This site poses a problem of mixed chemistry. Its strands carry greasy and aromatic side chains beside a glutamate, while its loops mix glycines with charges, so a binder must cover nonpolar surface without stranding polar groups. The target is an avidin family protein from Paraburkholderia caballeronis, and the binder is a nanobody, numbered sequentially along its chain. All structures and binding effects here are computed estimates, still to be confirmed by experiment.

Target sequence: MKHDRLIAALVACACHASAGFAQTASALTKDELQRMLPGTTVVSTGIGGASHHWTNDAGGTFTATSDEMGRGRSSTAQGGWHVSDDGKYCVHVDWKRYTEDWCAPVVQTADGKYTLVQGGSAGAPTQIEISR

Starting nanobody: QVQLQESGGGLVQPGGSLRLSCAASGSISSDIVYGWYRQAPGKQRELVAAINSDRITKYADSVKGRFTISRDNAKNTVYLQMNSLKPEDTAVYYCTAQQGYSPIMYWGQGTQVTVSS

The predicted pose of the binder on its target:
């Protein structure tokens, strides 16, 4: 939940909703994602340094490559991506043993660096890099 | 979706031990990887230990020989045995999981570990 109690902070409670000093980064909008994602390569580093990457073809498809932590090999699979009506980056990948399927808001944290916000939790985002 | 719940944190004196537990629920794949990360005040979140489905492990250099990660697949639970604790180990410890090859990392709420006299 992004917008909170700024109005409540104006109610002169002894609170100091300090929101103004914490730099808030809002999720990219549907239009921003649709302009940014086509043709981009997404890279994430998972648990223990495992690498995951794919390129968002403009037609909504990709081949994903992913390492396995501790095994010294990688796997590939076919997948697809789209932007949902409520502004989430959605990915589906048909791995041999399971189907990956998720949608997440995307927040930019630095140039080329982004966070996938899972479940609305602010304390546990997935970091990714997006580049051309 | 994977939900993670940590337990076992607390206050302990230097040289002491704690055992953290993390129970996973939801749609858990057979190739799930678990990890423990920690974050001290003013610091970046850092890997402590990780364990894959074949029980191959990885540890941060700062905890090798003192901490042991393990997993009980029948209970979908991952553990962190922390021995010889030092004040520098004071942090919030987060359980994390990653399903197969997905970049999505699931995180628990965190449990505080404080090592102080």
């Amino acid at each position: 939940m992004k917008h909170d109690r700024l109005i409540a902070a104006l109610v002169a409670c002894a609170c100091h909703a300090s929101a103004g000093f914490a730099q808030t980064a809002s999720a990219l909008t549907k239009d921003e994602l649709q302009r940014m994602l086509p043709g981009t390569t997404v890279v994430s580093t998972g648990i223990g340094g495992a690498s995951h990457h794919w390129t968002n073809d403009a037609g909504g498809t990709f081949t994903a490559t992913s390492d396995e932590m501790g095994r010294g090999r990688s796997s590939t699979a076919q997948g697809g991506w789209h932007v949902s009506d409520d502004g989430k980056y959605c990915v589906h990948v048909d791995w041999k043993r399971y189907t990956e399927d998720w949608c997440a808001p995307v927040v930019q944290t630095a140039d080329g660096k982004y966070t996938l916000v899972q479940g609305g939790s602010a304390g546990a985002p997935t970091q990714i890099e997006i580049s051309r | 979706q994977v939900q993670l719940q940590e337990s076992g944190g607390g206050l302990v004196q230097p040289g002491g031990s704690l055992r953290l537990s993390c129970a996973a629920s939801g749609s858990i794949s057979s190739d799930i990887v678990y990890g423990w990360y920690r974050q001290a005040p003013g610091k970046q979140r850092e890997l402590v230990a990780a364990i894959n489905s074949d029980r191959i492990t990885k540890y941060a250099d700062s905890v090798k020989g003192r901490f042991t990660i393990s997993r009980d697949n029948a209970k979908n639970t991952v553990y962190l045995q922390m021995n010889s604790l030092k004040p520098e180990d004071t942090a919030v410890y987060y359980c994390t999981a990653q399903q197969g090859y997905s970049p999505i990392m699931y995180w628990g709420q965190g449990t505080q570990v404080t090592v102080s006299s």

Each design changes the best binder so far, called the reference.

## Design 1: positions 52 and 54

In the binder's CDR2, asparagine 52 goes to leucine and aspartate 54 to glutamine. Asn52 hydrogen-bonds to the backbone of target Met69, and Asp54 forms a salt bridge with target Arg71.

With these changes installed, the binder is predicted to be far inferior. No reliable complex emerges. Leucine's side chain cannot hydrogen-bond and glutamine is uncharged, so either could be responsible.

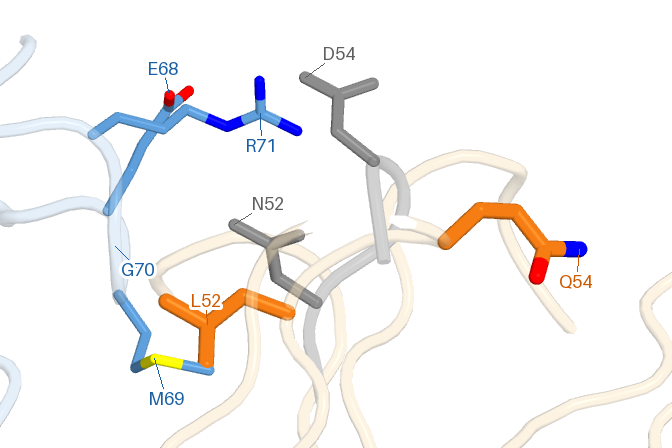
Asparagine 52 to leucine and aspartate 54 to glutamine, overlaid on the reference near target Glu68, Met69 and Arg71, with old side chains gray, new ones orange and the target blue. Throughout, dashed lines are the polar contacts of just the one model drawn; the description keeps to bonds found in a majority of the models.

## Design 2: positions 35, 100 and 101

Binder glycine 35 goes to isoleucine, glycine 100 to alanine and tyrosine 101 to asparagine. The glycines graze target Ile47 and Tyr98, respectively. Tyr101 lies against target Trp95 and hydrogen-bonds to Glu68 and Ser75.

This combination badly hurts predicted binding, leaving the binder's placement uncertain. Losing the aromatic ring is a plausible cause, though the glycine changes may contribute.

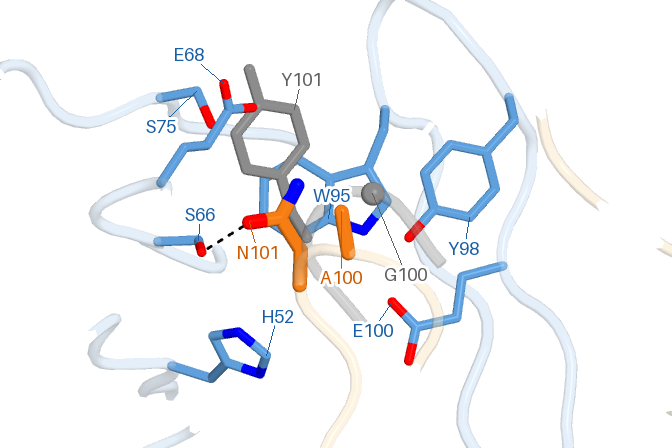
Tyrosine 101 to asparagine and glycine 100 to alanine, with target Ser75, Trp95 and Tyr98.

## Design 3: positions 53 and 103

Binder serine 53 goes to lysine and proline 103 to lysine. Ser53 hydrogen-bonds to target Arg71, while Pro103 rests on target His52, Trp54 and Trp102.

The computed effect is strongly unfavorable, with no dependable binding arrangement. One lysine would approach a like charge and the other a largely nonpolar patch; both could be costly.

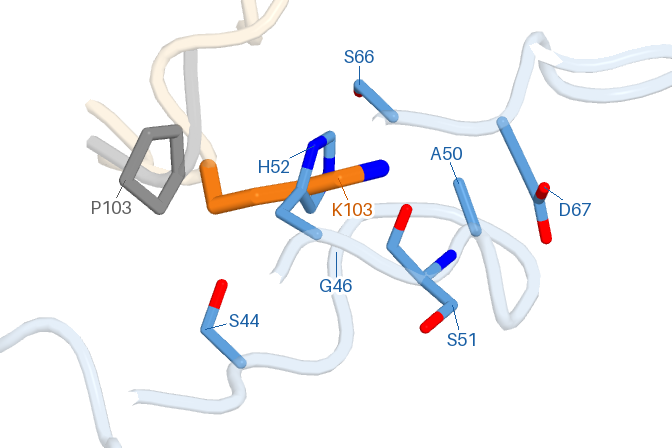
Proline 103 to lysine, overlaid on the reference near target Ser44 and His52.

## Design 4: positions 35 and 102

Binder glycine 35, at the edge of target Ile47, goes to asparagine. Serine 102, which hydrogen-bonds to target Glu100, goes to histidine.

With this pair, the model expects a much weaker binder and cannot place it reliably. Both changes add bulk, which suggests crowding at one position or both.

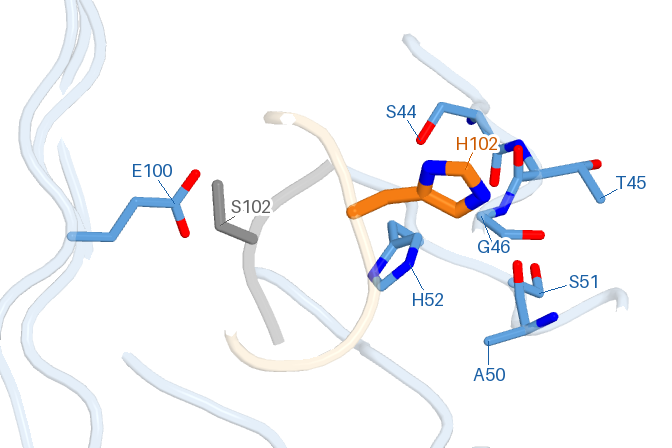
Serine 102 to histidine, overlaid on the reference near target His52 and Glu100.

## Design 5: positions 52 and 102

Binder asparagine 52 goes to isoleucine and serine 102 to methionine. The old side chains hydrogen-bond to the target's Met69 backbone and Glu100, respectively.

These changes sharply reduce predicted binding, and no clear interface forms. Isoleucine may be too greasy for its polar surroundings, or methionine too long for its space.

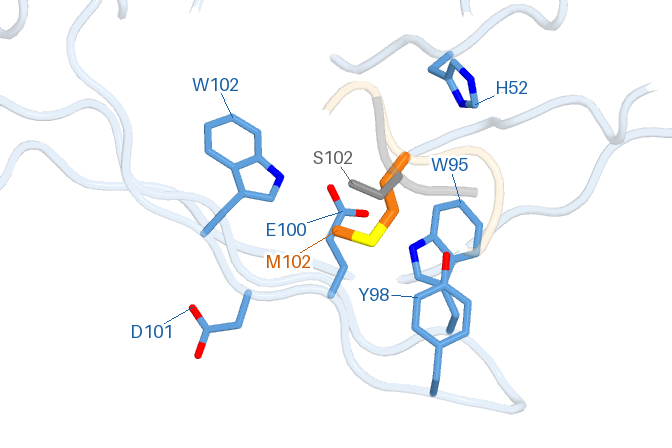
Serine 102 to methionine, overlaid on the reference near target Trp95, Tyr98 and Glu100.

## Design 6: positions 35, 53 and 58

Binder glycine 35 goes to tryptophan, serine 53 to tyrosine and lysine 58 to histidine. Gly35 brushes target Ile47, Ser53 hydrogen-bonds to Arg71, and Lys58 reaches the backbone of Gly48.

The modelled effect is very unfavorable, again without a trustworthy complex. Every enlargement of Gly35 has accompanied a large loss, hinting at limited room, but none is tested alone.

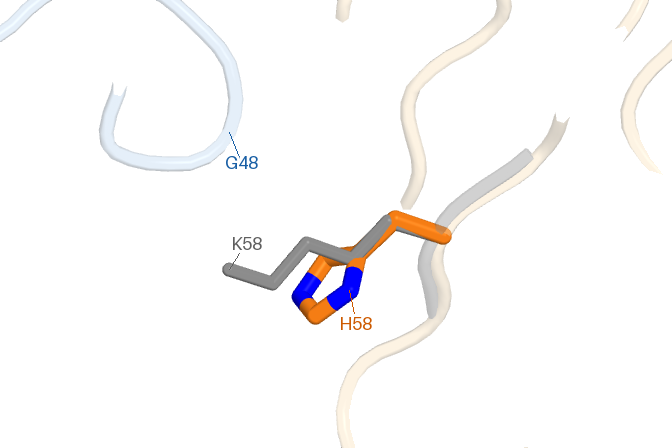
Lysine 58 to histidine, overlaid on the reference beside target Gly48.

## Design 7: positions 56 and 104

Binder isoleucine 56 goes to tryptophan and isoleucine 104 to leucine. They touch target Gly70 and Trp102, respectively.

With both installed, the binder is predicted to be superior, and it becomes the reference. Trp56 lies against target Met69 and Arg71, whose long side chains suit a broad ring. Leu104 keeps target Trp102 and adds Thr126. Binder Asn52 switches its hydrogen bond to target Glu68, Ser53 releases Arg71, and binder Tyr37 and Lys58 gain backbone bonds to the target. Fuller packing may explain the gain, though neither change is isolated.

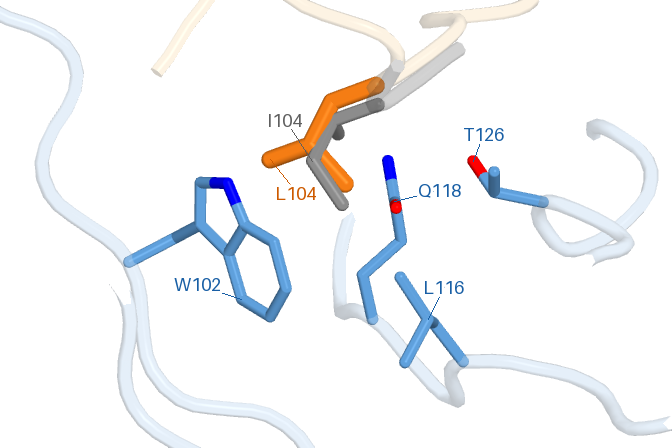
Isoleucine 104 to leucine, with target Trp102, Leu116 and Thr126.

## Design 8: positions 29 and 98

Binder serine 29, which touches target Tyr98, goes to phenylalanine. Glutamine 98, which covers target Gly46 and Ile47 and hydrogen-bonds to the latter's backbone, goes to tryptophan.

This pair greatly harms expected binding, and the binding geometry becomes uncertain. Tryptophan probably cannot copy glutamine's close fit to the backbone, though phenylalanine could also interfere.

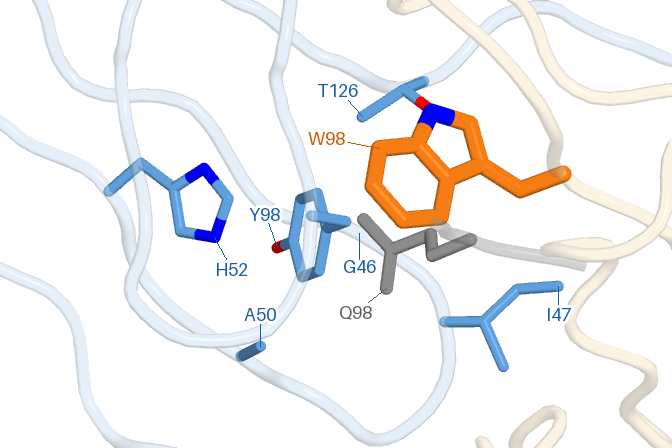
Glutamine 98 to tryptophan, with target Gly46, Ile47 and His52.

## Design 9: positions 100, 102 and 103

In the binder's CDR3, glycine 100 goes to proline, serine 102 to alanine and proline 103 to isoleucine. Gly100 has no lasting contact, Ser102 hydrogen-bonds to target Glu100, and Pro103 sits on target His52 and Trp54.

The computed effect is favorable, making this the reference. Ile103 spreads across target Ser44, Trp54, Trp102 and Ile128. Its backbone also hydrogen-bonds to Glu100, plausibly through the amide hydrogen that proline lacks. Ala102 nestles against target Tyr98 and Glu100, and Pro100 may stiffen the loop. Binder Asp31 gains a salt bridge with target Arg97. The credit belongs to the set.

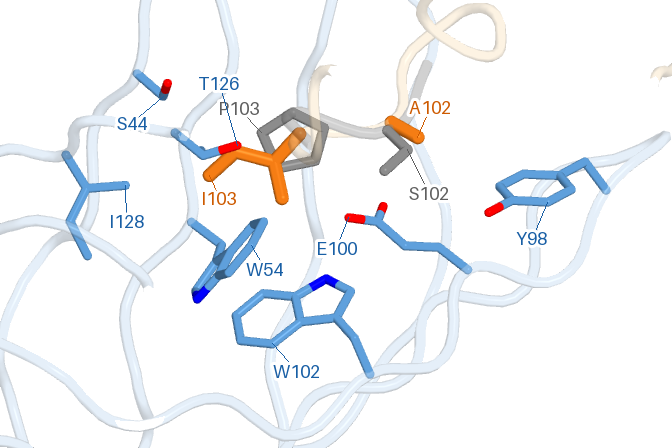
Proline 103 to isoleucine and serine 102 to alanine, with target Trp54, Tyr98, Glu100 and Trp102.

## Design 10: positions 101 and 103

Binder tyrosine 101 goes to arginine and isoleucine 103 back to proline. Tyr101 contacts target Ser66, Asp67, Ser75 and Trp95, while Ile103 covers the patch around Trp54 and Trp102.

With these installed, the binder is expected to be far inferior. Arg101 still meets target Trp95 and hydrogen-bonds to Ser75, but loses Asp67 and the backbone bond to Ser66. Pro103 retains only Trp102. The loop probably suffers from losing both packing and backbone bonds.

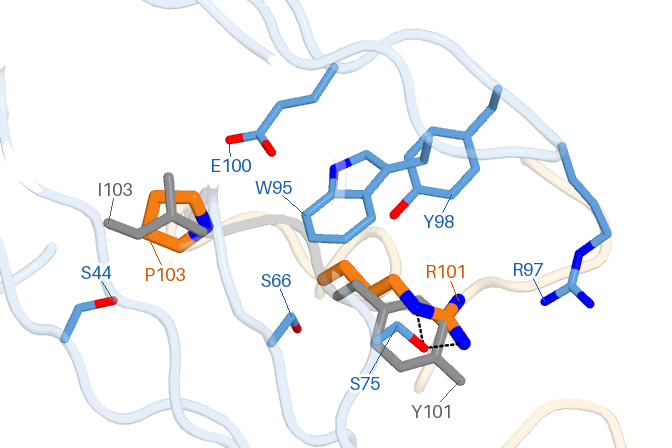
Tyrosine 101 to arginine and isoleucine 103 to proline, with target Ser66, Trp95 and Glu100.

## Design 11: positions 52 and 101

Binder asparagine 52 goes to serine and tyrosine 101 to phenylalanine. Asn52 hydrogen-bonds to target Glu68, and Tyr101 sits among target Ser66, Asp67, Ser75 and Trp95.

Predicted binding hardly changes, so the reference stays. Phe101 reproduces the tyrosine's contacts, suggesting that the ring matters more than the hydroxyl. Ser52 makes only glancing contact, while binder Asp54 pairs with target Arg71 but nears the like-charged Glu68. Asparagine's hydrogen bond thus seems dispensable here.

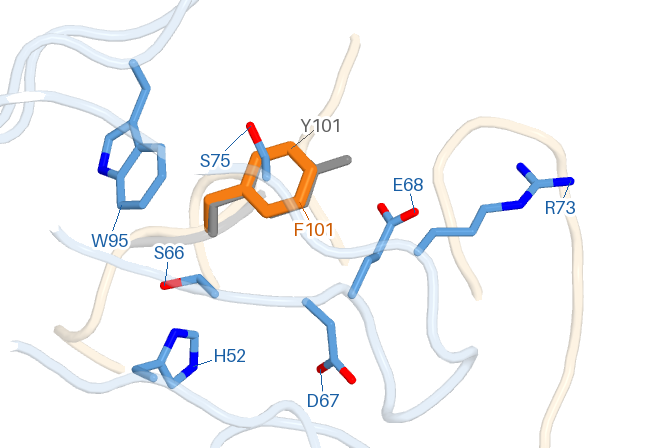
Tyrosine 101 to phenylalanine, with target Ser66, Ser75 and Trp95.

## Design 12: positions 31 and 102

Binder aspartate 31, salt-bridged to target Arg97, goes to isoleucine. Alanine 102, against target Tyr98 and Glu100, returns to serine.

The modelled effect is essentially null, and neither change is kept. Ile31 leans on target Arg97 and Tyr98, perhaps offsetting the lost salt bridge. Ser102 regains its hydrogen bond to Glu100. Either small residue appears to fit at 102.

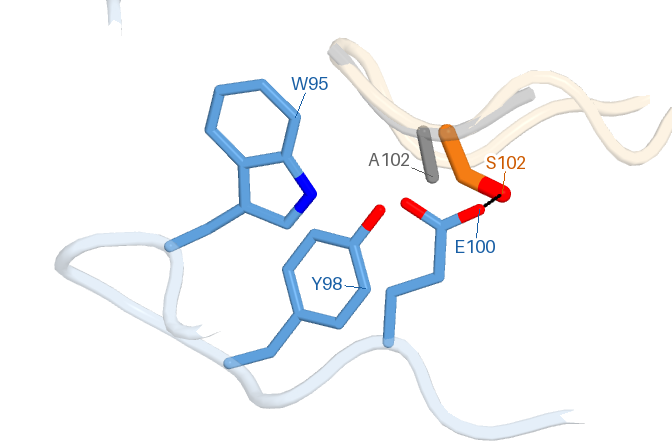
Alanine 102 to serine, with target Trp95, Tyr98 and Glu100.

## Design 13: positions 31 and 105

Binder aspartate 31 goes to glutamine and methionine 105 to isoleucine. Asp31 pairs with target Arg97. Met105 covers target Gly46 and Ile47, and its backbone hydrogen-bonds to Gln118 and Thr126.

With this pair, the binder is predicted to be superior and becomes the reference. Gln31 holds Arg97 through a hydrogen bond, and Ile105 keeps methionine's partners. These contacts do not explain the gain, though a stiffer, branched side chain might steady CDR3.

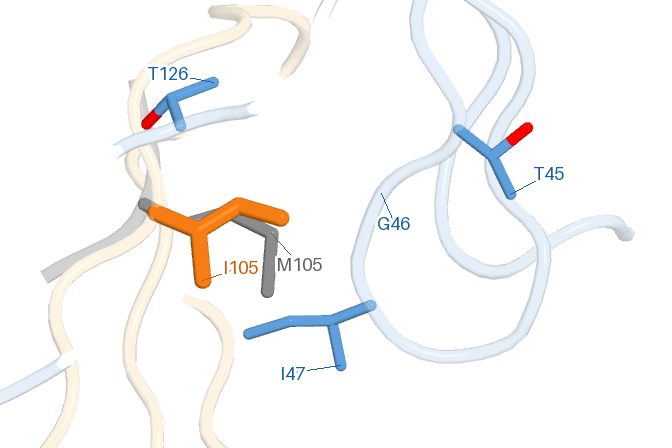
Methionine 105 to isoleucine, with target Gly46, Ile47 and Thr126.

## Design 14: positions 103 and 105

Binder isoleucine 103 goes to glutamine and isoleucine 105 to phenylalanine. Ile103 here touches target Ser44, His52, Trp54, Trp102 and Leu116, while Ile105 covers Gly46 and Ile47.

These changes severely hurt computed binding. Gln103 hydrogen-bonds to target Ser44 but loses His52 and Leu116. Phe105 keeps the same partners, yet binder Tyr37 loses contact with target Ile47. A polar amide in the greasy patch, crowding by the ring, or both may be responsible.

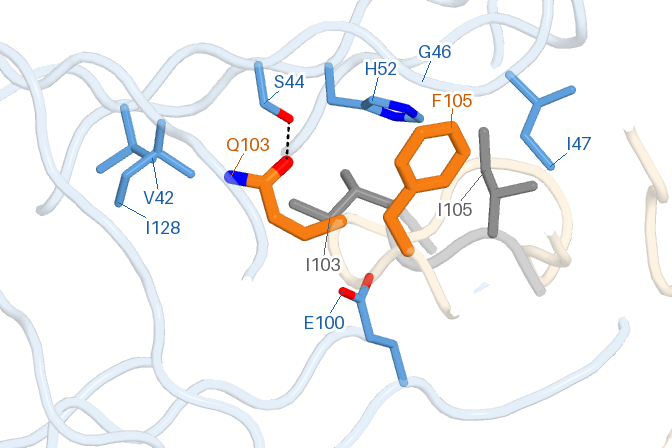
Isoleucine 103 to glutamine and isoleucine 105 to phenylalanine, with target Ser44, Ile47 and His52.

## Design 15: positions 51 and 106

Binder isoleucine 51 goes to phenylalanine and tyrosine 106 to serine. They only skim target Met69 and Gln118, respectively.

The predicted effect is strongly unfavorable. Neither new residue holds a contact. Binder Val33 loses target Glu68 and Met69, and binder Tyr37 loses Ile47, although binder Arg55 gains a salt bridge to Glu68. The damage is probably indirect, through altered support for the loops.

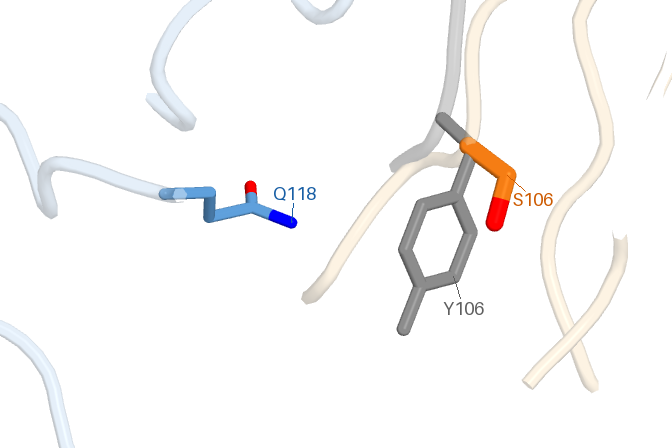
Tyrosine 106 to serine, beside target Gln118.

## What this target favors

The best binder is design 13, which also carries the changes from designs 7 and 9. It is predicted to bind far better than the start, with a confidently modelled interface.

Final nanobody: QVQLQESGGGLVQPGGSLRLSCAASGSISSQIVYGWYRQAPGKQRELVAAINSDRWTKYADSVKGRFTISRDNAKNTVYLQMNSLKPEDTAVYYCTAQQPYAILIYWGQGTQVTVSS

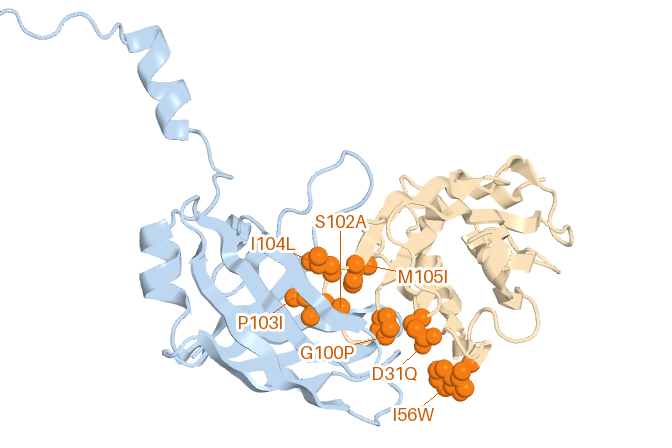
The final complex, with the target pale blue, the binder pale orange and side chains that differ from the start as orange spheres.

The predictions favor a CDR3 that combines backbone hydrogen bonds with close packing. Binder position 101 suits tyrosine or phenylalanine against target Trp95, and 102 suits alanine or serine beside target Glu100. The preferred run from 103 to 105 is isoleucine, leucine, isoleucine, covering target Trp54, Trp102, Leu116 and Ile47.

Around that core, the favored binder has Gln98 bonded to the target's Ile47 backbone, Pro100 against target Tyr98, and Trp56 over target Met69 and Arg71. Binder Tyr37 and Lys58 secure the backbone at target Gly48. Position 52 accepts a small polar residue, and 31 needs no charge to engage target Arg97.

The predictions discourage bulk at binder positions 35, 53, 98 and 102, greasy residues at 52, nonaromatic ones at 101, and polar or charged ones at 103. They also urge care with Ile51 and Tyr106, despite their faint contacts. Each warning comes from combined changes, so blame at any single position remains an inference.